# Nanobody design against a Bacteroidota adhesin head GIN domain protein

## The starting interface

The starting design is a 114-residue nanobody (VHH) set against the strands and loops of an auto-transporter adhesin head GIN domain-containing protein from Bacteroidota. All structures and binding outcomes here are computational estimates, and none has been measured.

Target sequence: MTKTLLSIAFALFFFSASAQIQDQDLLKTDKHEIAIKPGKLVNIFNAKKGELVKLECVDGTTISFTVNMNVWNQELVRTLGGKLEGNKETFITLTQADLKQGIIYEGNIISHKSNIAFKIFTAKEGTVYLQKTTKDNILVTD

Starting nanobody: QVQLQESGGGLVQAGGSLRLSCAASGSIFSGFMMGWYRQAPGKQREFVAISVGDMTDYAGSVKGRFTISRDNAKNTVYLQMNSLEPEDTAVYYCNVNFLSLKYWGQGTQVTVSA

Structure prediction before any mutation:
Amino acid sequence: MTKTLLSIAFALFFFSASAQIQDQDLLKTDKHEIAIKPGKLVNIFNAKKGELVKLECVDGTTISFTVNMNVWNQELVRTLGGKLEGNKETFITLTQADLKQGIIYEGNIISHKSNIAFKIFTAKEGTVYLQKTTKDNILVTD
Amino acid sequence: QVQLQESGGGLVQAGGSLRLSCAASGSIFSGFMMGWYRQAPGKQREFVAISVGDMTDYAGSVKGRFTISRDNAKNTVYLQMNSLEPEDTAVYYCNVNFLSLKYWGQGTQVTVSA
């Protein structure tokens, strides 16, 4: 076997399940807030259209999307967007604003087929969170 | 700092078409999330369409019939509504979403008669 064959079969089985579970787990997670790992957001705003980007979270969640938009809204305010890998019905937008008091990030993860959504925000201490919510809450009330 | 004004509503017979316009004062950029919403009497405001960059999404009830578009040079977002049904009767609102702040227009009435 043992280790090599088990690792290949286990990795193929777990890799396929893990990839689907991470995308499905994001929409099915029972966690209300998930922190993004510190320092992981600065570099993704250099991504070009067509590039694959990964957001790494503290709990091991990875959000992968293919960039289809990277635009300056105004000076010092930039929006990155794309569709999630493994779930083309789900898209993310993430805005970076370079303010005098520091860089803040805000955004959304919204699905065409689900009312489950995520708000992305920078807390007062500087940590960036994904907050589980509803699409209606993002689109209508917020 | 963004003011929105809708126009193009009116009375139309079922099967007809209307084009709504939403003019923005101030700059609108392709990265802003621009949207159309509607509210029928006695109902909650519901999502109709959004556009951000070259990404769009629609409510299931209007997909295939409605098209959102934008003209950044005119600071205007549009909603083309085809194959209108009486259930599309509502006040239609434009909004823009920027850094968790939402700016709304005053609305334009669309009435679809049988």

Numbering runs sequentially along each chain, without an antibody numbering scheme. CDR1 sits at target N73 and Q74, while CDR2 covers target M69, F91 and T93 and reaches H112. CDR3 meets target V77, E106 and I138, and framework residues Y37 and F47 rest on target L139. Every substitution is in the binder and is made on the current lead, the best design up to that point.

## CDR2 and its neighbours

Trial 1 makes G53K, at a CDR2 glycine that only grazes target M69. The modelled interaction gets much weaker, and the starting design remains the current lead. No reliable pose emerges, but a long, charged side chain may be hard to accommodate beside target M69 and V71.

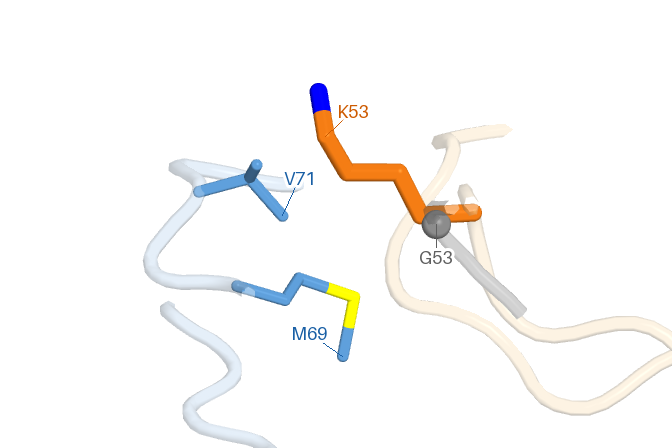
G53K beside target M69 and V71, with the old side chain gray, the new one orange and target residues blue. Dashes in these pictures mark polar contacts in a single prediction; the text counts only contacts that most of the models share.

Trial 2 combines M55H+D57H+K102Y. Binder M55 lies against target N68, G81, G82 and F91, D57 hydrogen-bonds to target H112, and K102 to the backbone of target I138. The modelled interaction is far weaker, so the set is dropped. Three interface residues change at once and the pose is uncertain, leaving the cause unresolved.

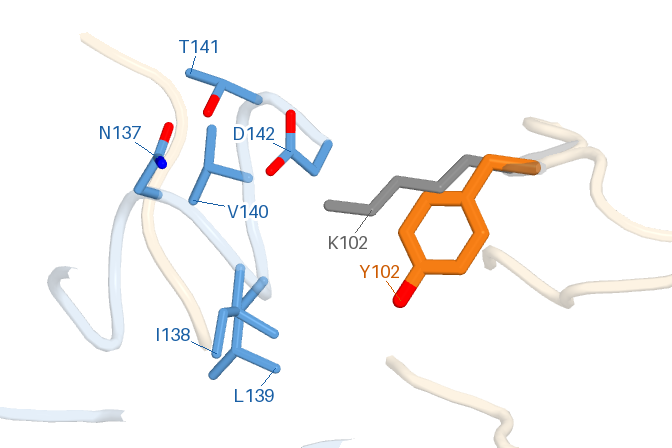
K102Y, laid onto the earlier design's pose, near target I138, L139, V140 and T141.

Trial 3 tests G31N+M55F+S100N. The backbone of G31 bonds to target N73, M55 covers the patch around target F91, and S100 bonds to target E106 through both backbone and side chain. Predicted binding stays about level, and the current lead stands. N31 now touches target M69 and V71, F55 meets target F91, I110 and H112, and N100 keeps a bond to E106. Better packing could be offsetting the lost backbone bonds.

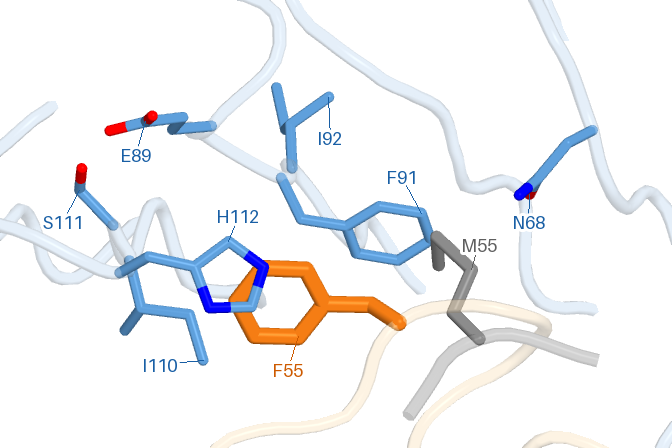
M55F near target N68, F91, I110 and H112.

Trial 4 introduces F29G+G53D+D57E. F29 rests on target N73 and Q74, G53 skims target M69, and D57 bonds to target H112. The modelled interaction hardly changes, and none of these is kept. G29 nearly loses touch with N73, D53 leans on M69, and the longer E57 holds H112 while adding a salt bridge to target K135. These losses and gains may cancel.

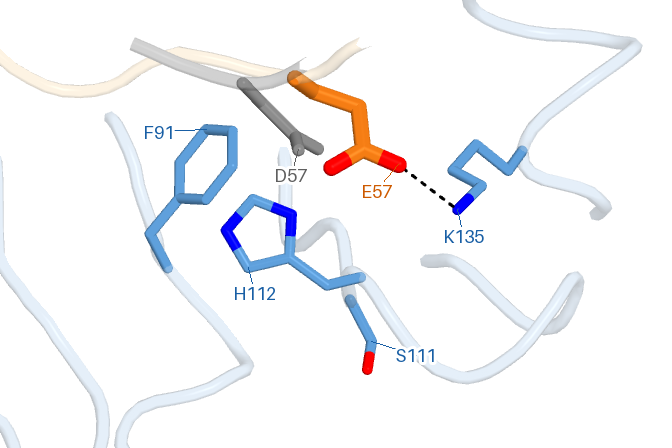
D57E with target F91, H112 and K135.

## CDR3 and the flanking loops

Trial 5 makes G31S+L99N+S100N. G31 bonds to target N73 and S100 to target E106, while L99 lightly contacts target T95, A97 and E106. The modelled interaction weakens sharply, and the variant is set aside. It has no dependable pose. Because S100N appears in trial 3 without a net loss, suspicion falls more on G31S or the loss of hydrophobic L99, though neither is isolated.

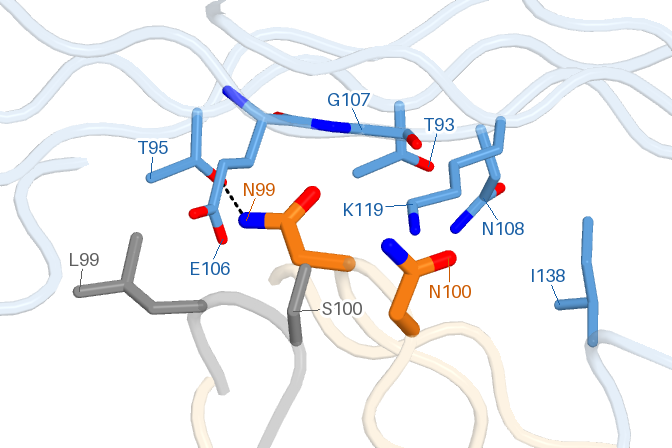
L99N+S100N near target T95, E106 and N108.

Trial 6 pairs M55F+K102T, replacing the methionine on target F91 and the lysine bonded to the backbone of target I138. The modelled interaction gets stronger, and the pair enters the current lead. F55 lies against target F91, I110 and H112, and T102 against target T141. Binder T56 gains a backbone bond to H112, while V52 leaves target M69. An aromatic ring plausibly suits this largely nonpolar patch, but the gain belongs to the pair.

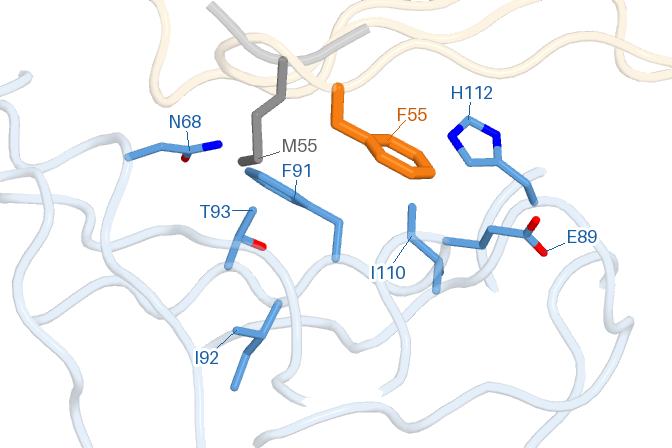
M55F among target F91, T93, I110 and H112.

Trial 7 applies N97Q+L101R in CDR3, where N97 just reaches target T141 and L101 has no lasting target contact. Predicted binding strengthens, and both are carried forward. Q97 bonds to the backbone of target I138 and presses on T141, probably helped by its extra length. R101 still makes no steady contact, although an indirect contribution is possible. Elsewhere, binder I28 takes over from F29 at target N73, and D57 loses its bond to target H112.

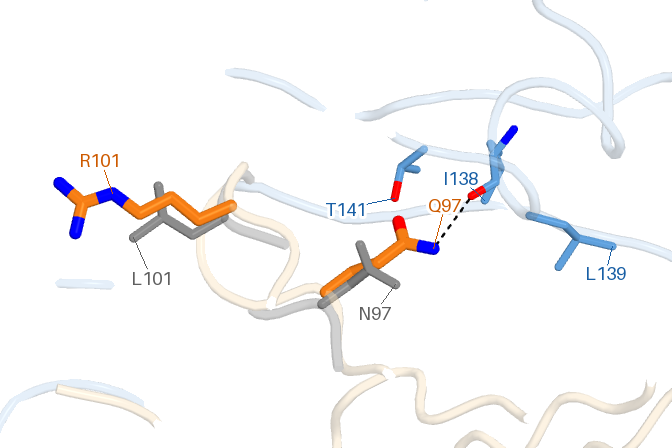
N97Q+L101R with target I138, L139 and T141.

Trial 8 tries M33L+S100G. M33 in CDR1 sits on target N108 and I138, and S100 bonds to target E106. The modelled interaction is essentially unchanged, so the current lead stays. L33 contacts target N108, I110 and L139, and G100 retains the backbone bond to E106, suggesting that the serine hydroxyl is dispensable. Other contacts trade off: binder L99 gains a bond to E106, while Y37 loses one to L139.

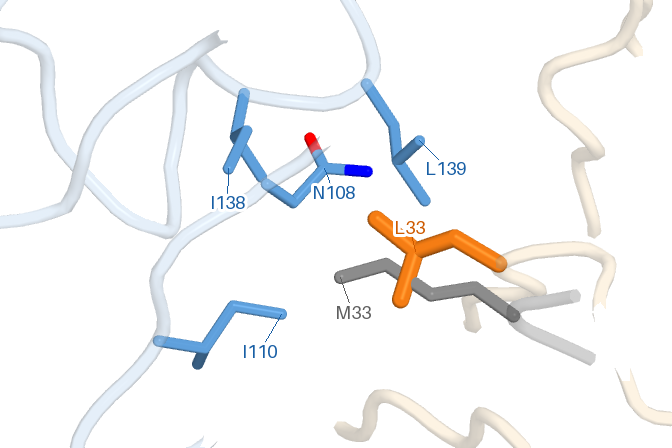
M33L near target N108, I110, I138 and L139.

## Contacts at target M69 and T141

Trial 9 makes G53L alone, at the glycine lying loosely by target M69 and F91. The result is a stronger modelled interaction and a new current lead. L53 nestles against target M69 and T79, and the pose shifts so that binder F29 and G31 again hold target N73 in place of I28. Leucine probably fills a space that rewards nonpolar packing. That would fit the large loss with lysine and the lack of net gain in the set containing aspartate.

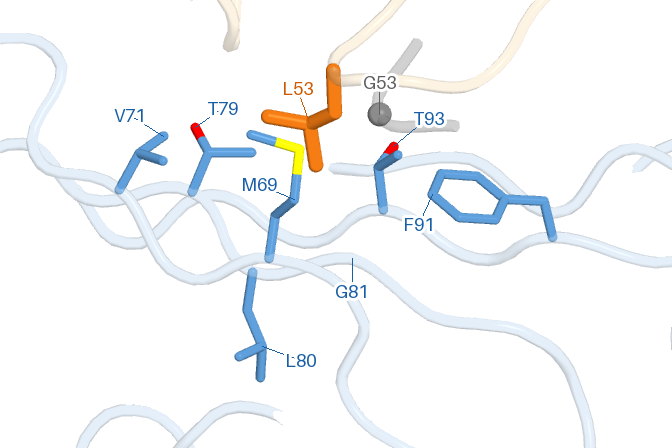
G53L near target M69, V71, T79 and F91.

Trial 10, T102K, restores the original lysine where threonine now hydrogen-bonds to target T141. The modelled interaction gets weaker, and T102 stays. K102 bonds to both the side chain and backbone of T141, but the pose moves. Binder F29 and G31 yield target N73 to I28, and Y37 loses a bond to the backbone of target K135. The compact threonine seems to suit the overall fit better, despite lysine's extra local contacts.

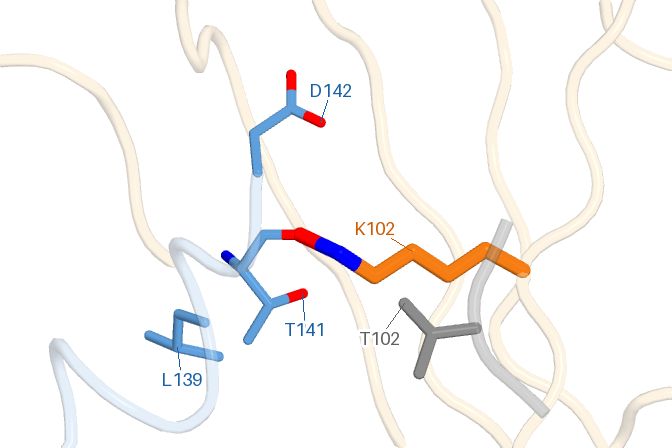
T102K beside target L139, T141 and D142.

## The surface around target I110 and E106

Trial 11 combines T56Q+D57W. T56 brushes target H112, while D57 bonds to H112 and forms a salt bridge with target K135. Predicted binding is much weaker, and both are discarded. Q56 remains peripheral. W57 spreads over target F91, I110 and H112 and bonds to the I110 backbone, but the salt bridge is gone and binder I50 loses I110. Lost charge pairing and crowding are plausible causes, consistent with the set containing glutamate here holding level.

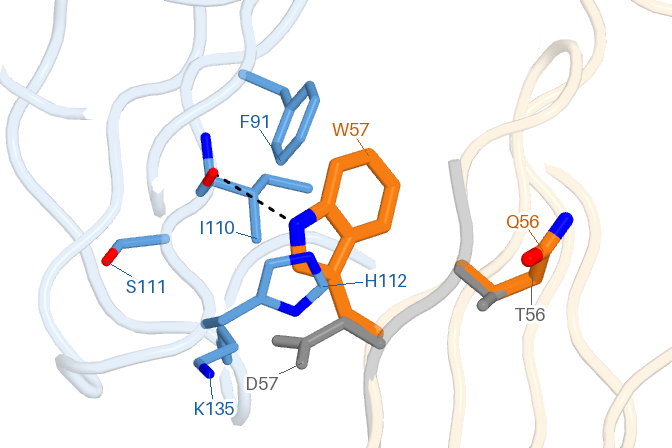
T56Q+D57W near target F91, I110, H112 and K135.

Trial 12 tests I50L+V52I+S100H. I50 touches target I110 and L139, V52 touches target T93, and S100 bonds to target E106. The modelled interaction strengthens, and all three join the current lead. L50 keeps I110, I52 keeps T93, and H100 keeps only the backbone bond to E106, while binder M33 loses I110. These contacts do not explain the gain.

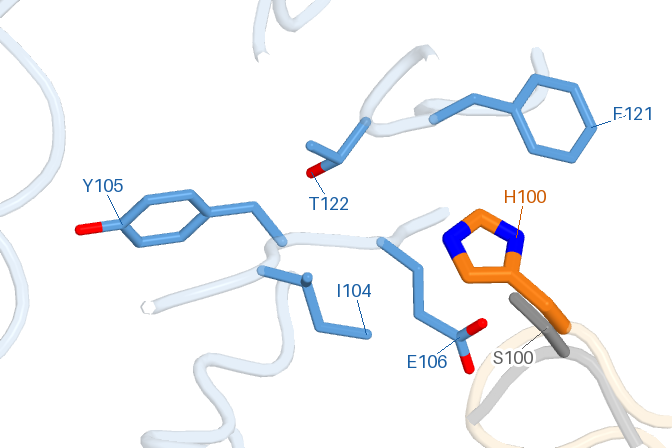
S100H near target I104, E106 and F121.

## CDR1 and the rim of the interface

Trial 13 makes F29Y+D54K+L99I. F29 rests on target N73, D54 bonds to target N68 and touches M69, and L99 contacts target A97 with a backbone bond to E106. The modelled interaction becomes far weaker, leaving the current lead in place. The pose cannot be placed with confidence. Charge reversal at 54 is one suspect, since D54 pairs with target K49 in the starting design, but the other substitutions could also contribute.

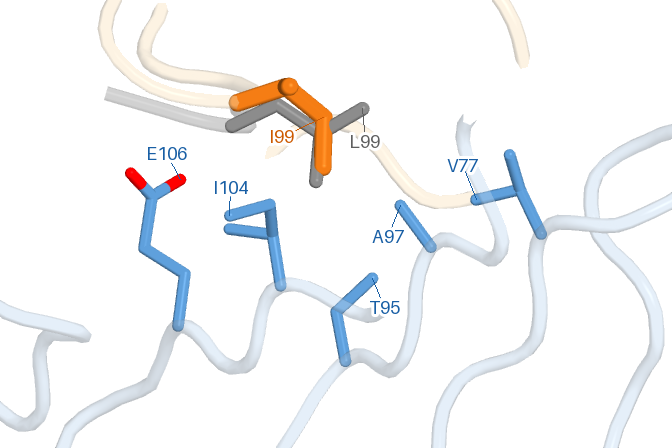
L99I near target V77, T95, A97 and E106.

Trial 14 pairs S30T+N95D. S30 is in slight contact with target V71 and N73, and binder N95 lies on target L139. Predicted binding weakens, and the pair is not kept. Both positions retain their contacts, but binder F98 loses target T95 and L99 loses target A97, while H100 and T102 gain packing. A charge against nonpolar L139 may be costly, though this is not tested alone.

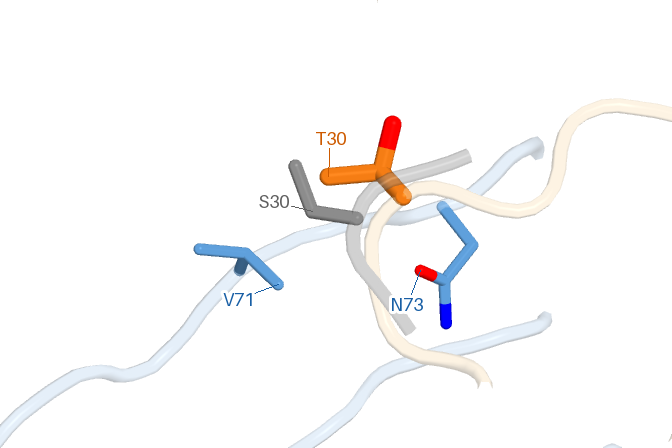
S30T beside target V71 and N73.

Trial 15 introduces F29L+T102N, changing the ring on target N73 and the threonine bonded to target T141. A much weaker modelled interaction follows, and both are dropped. L29 scarcely reaches N73, and N102 moves onto target V140. The pose shifts, with new contacts from binder S30 and F32 but lost bonds from G31 and Y37. Disturbing both ends of the interface together may explain the size of the loss.

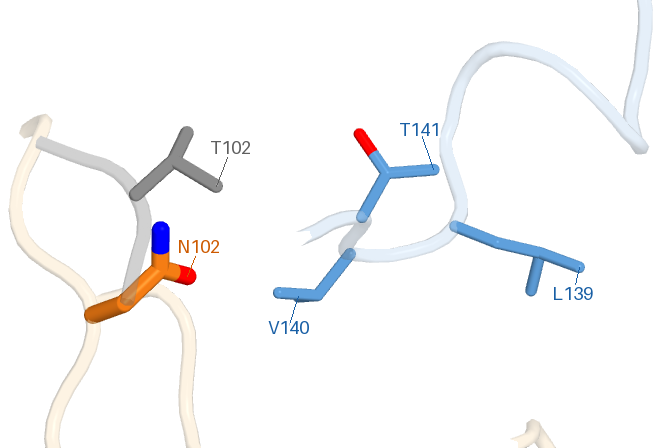
T102N near target L139, V140 and T141.

## The resulting complex

The best design overall is the lead from trial 12, carrying I50L+V52I+G53L+M55F+N97Q+S100H+L101R+K102T. Its modelled interaction is far stronger than the starting design's, and its interface is predicted with confidence.

Final nanobody: QVQLQESGGGLVQAGGSLRLSCAASGSIFSGFMMGWYRQAPGKQREFVALSILDFTDYAGSVKGRFTISRDNAKNTVYLQMNSLEPEDTAVYYCNVQFLHRTYWGQGTQVTVSA

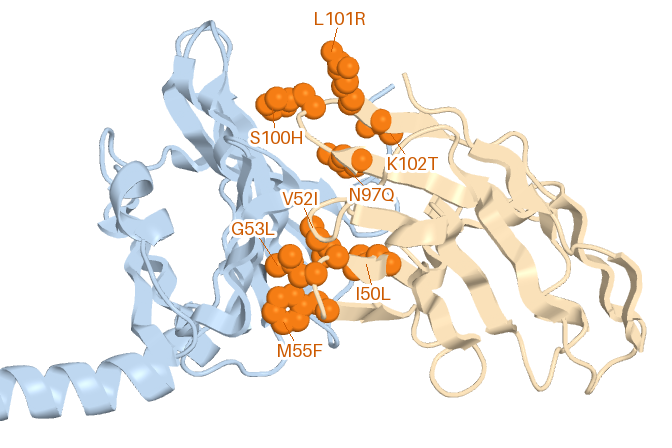
The final complex, with the target pale blue, the binder pale orange and side chains that differ from the start as orange spheres.

## What this target wants

The predictions favor a hydrophobic CDR2 face with polar contacts at its edge. Leucine at binder position 53, against target M69 and T79, has the most direct support. F55 covers target G81, G82 and F91, while L50 and I52 meet target I110 and T93, although these arrive in combinations. Beside them, the predictions favor keeping D54 at target N68 and an acidic residue at 57 for target H112 and K135.

Target L139 is enclosed by binder M33, Y37, N95 and Q97, with F47 nearby on target K135 and D136. At 102, compact, polar threonine is preferred over lysine for target T141. Binder F29 and G31 hold target N73, and F98 covers target V77 and T95. Binder 99 and 100 bond to target E106 through their backbones, and position 100 appears to accept varied side chains.

The predictions argue most directly against lysine at 53 or 102. Evidence from combined substitutions also suggests avoiding lysine at 54, loss of the acid at 57, a charge at 95 and replacement of L99. Extra local contacts are no sure gain when they unsettle the rest of the interface.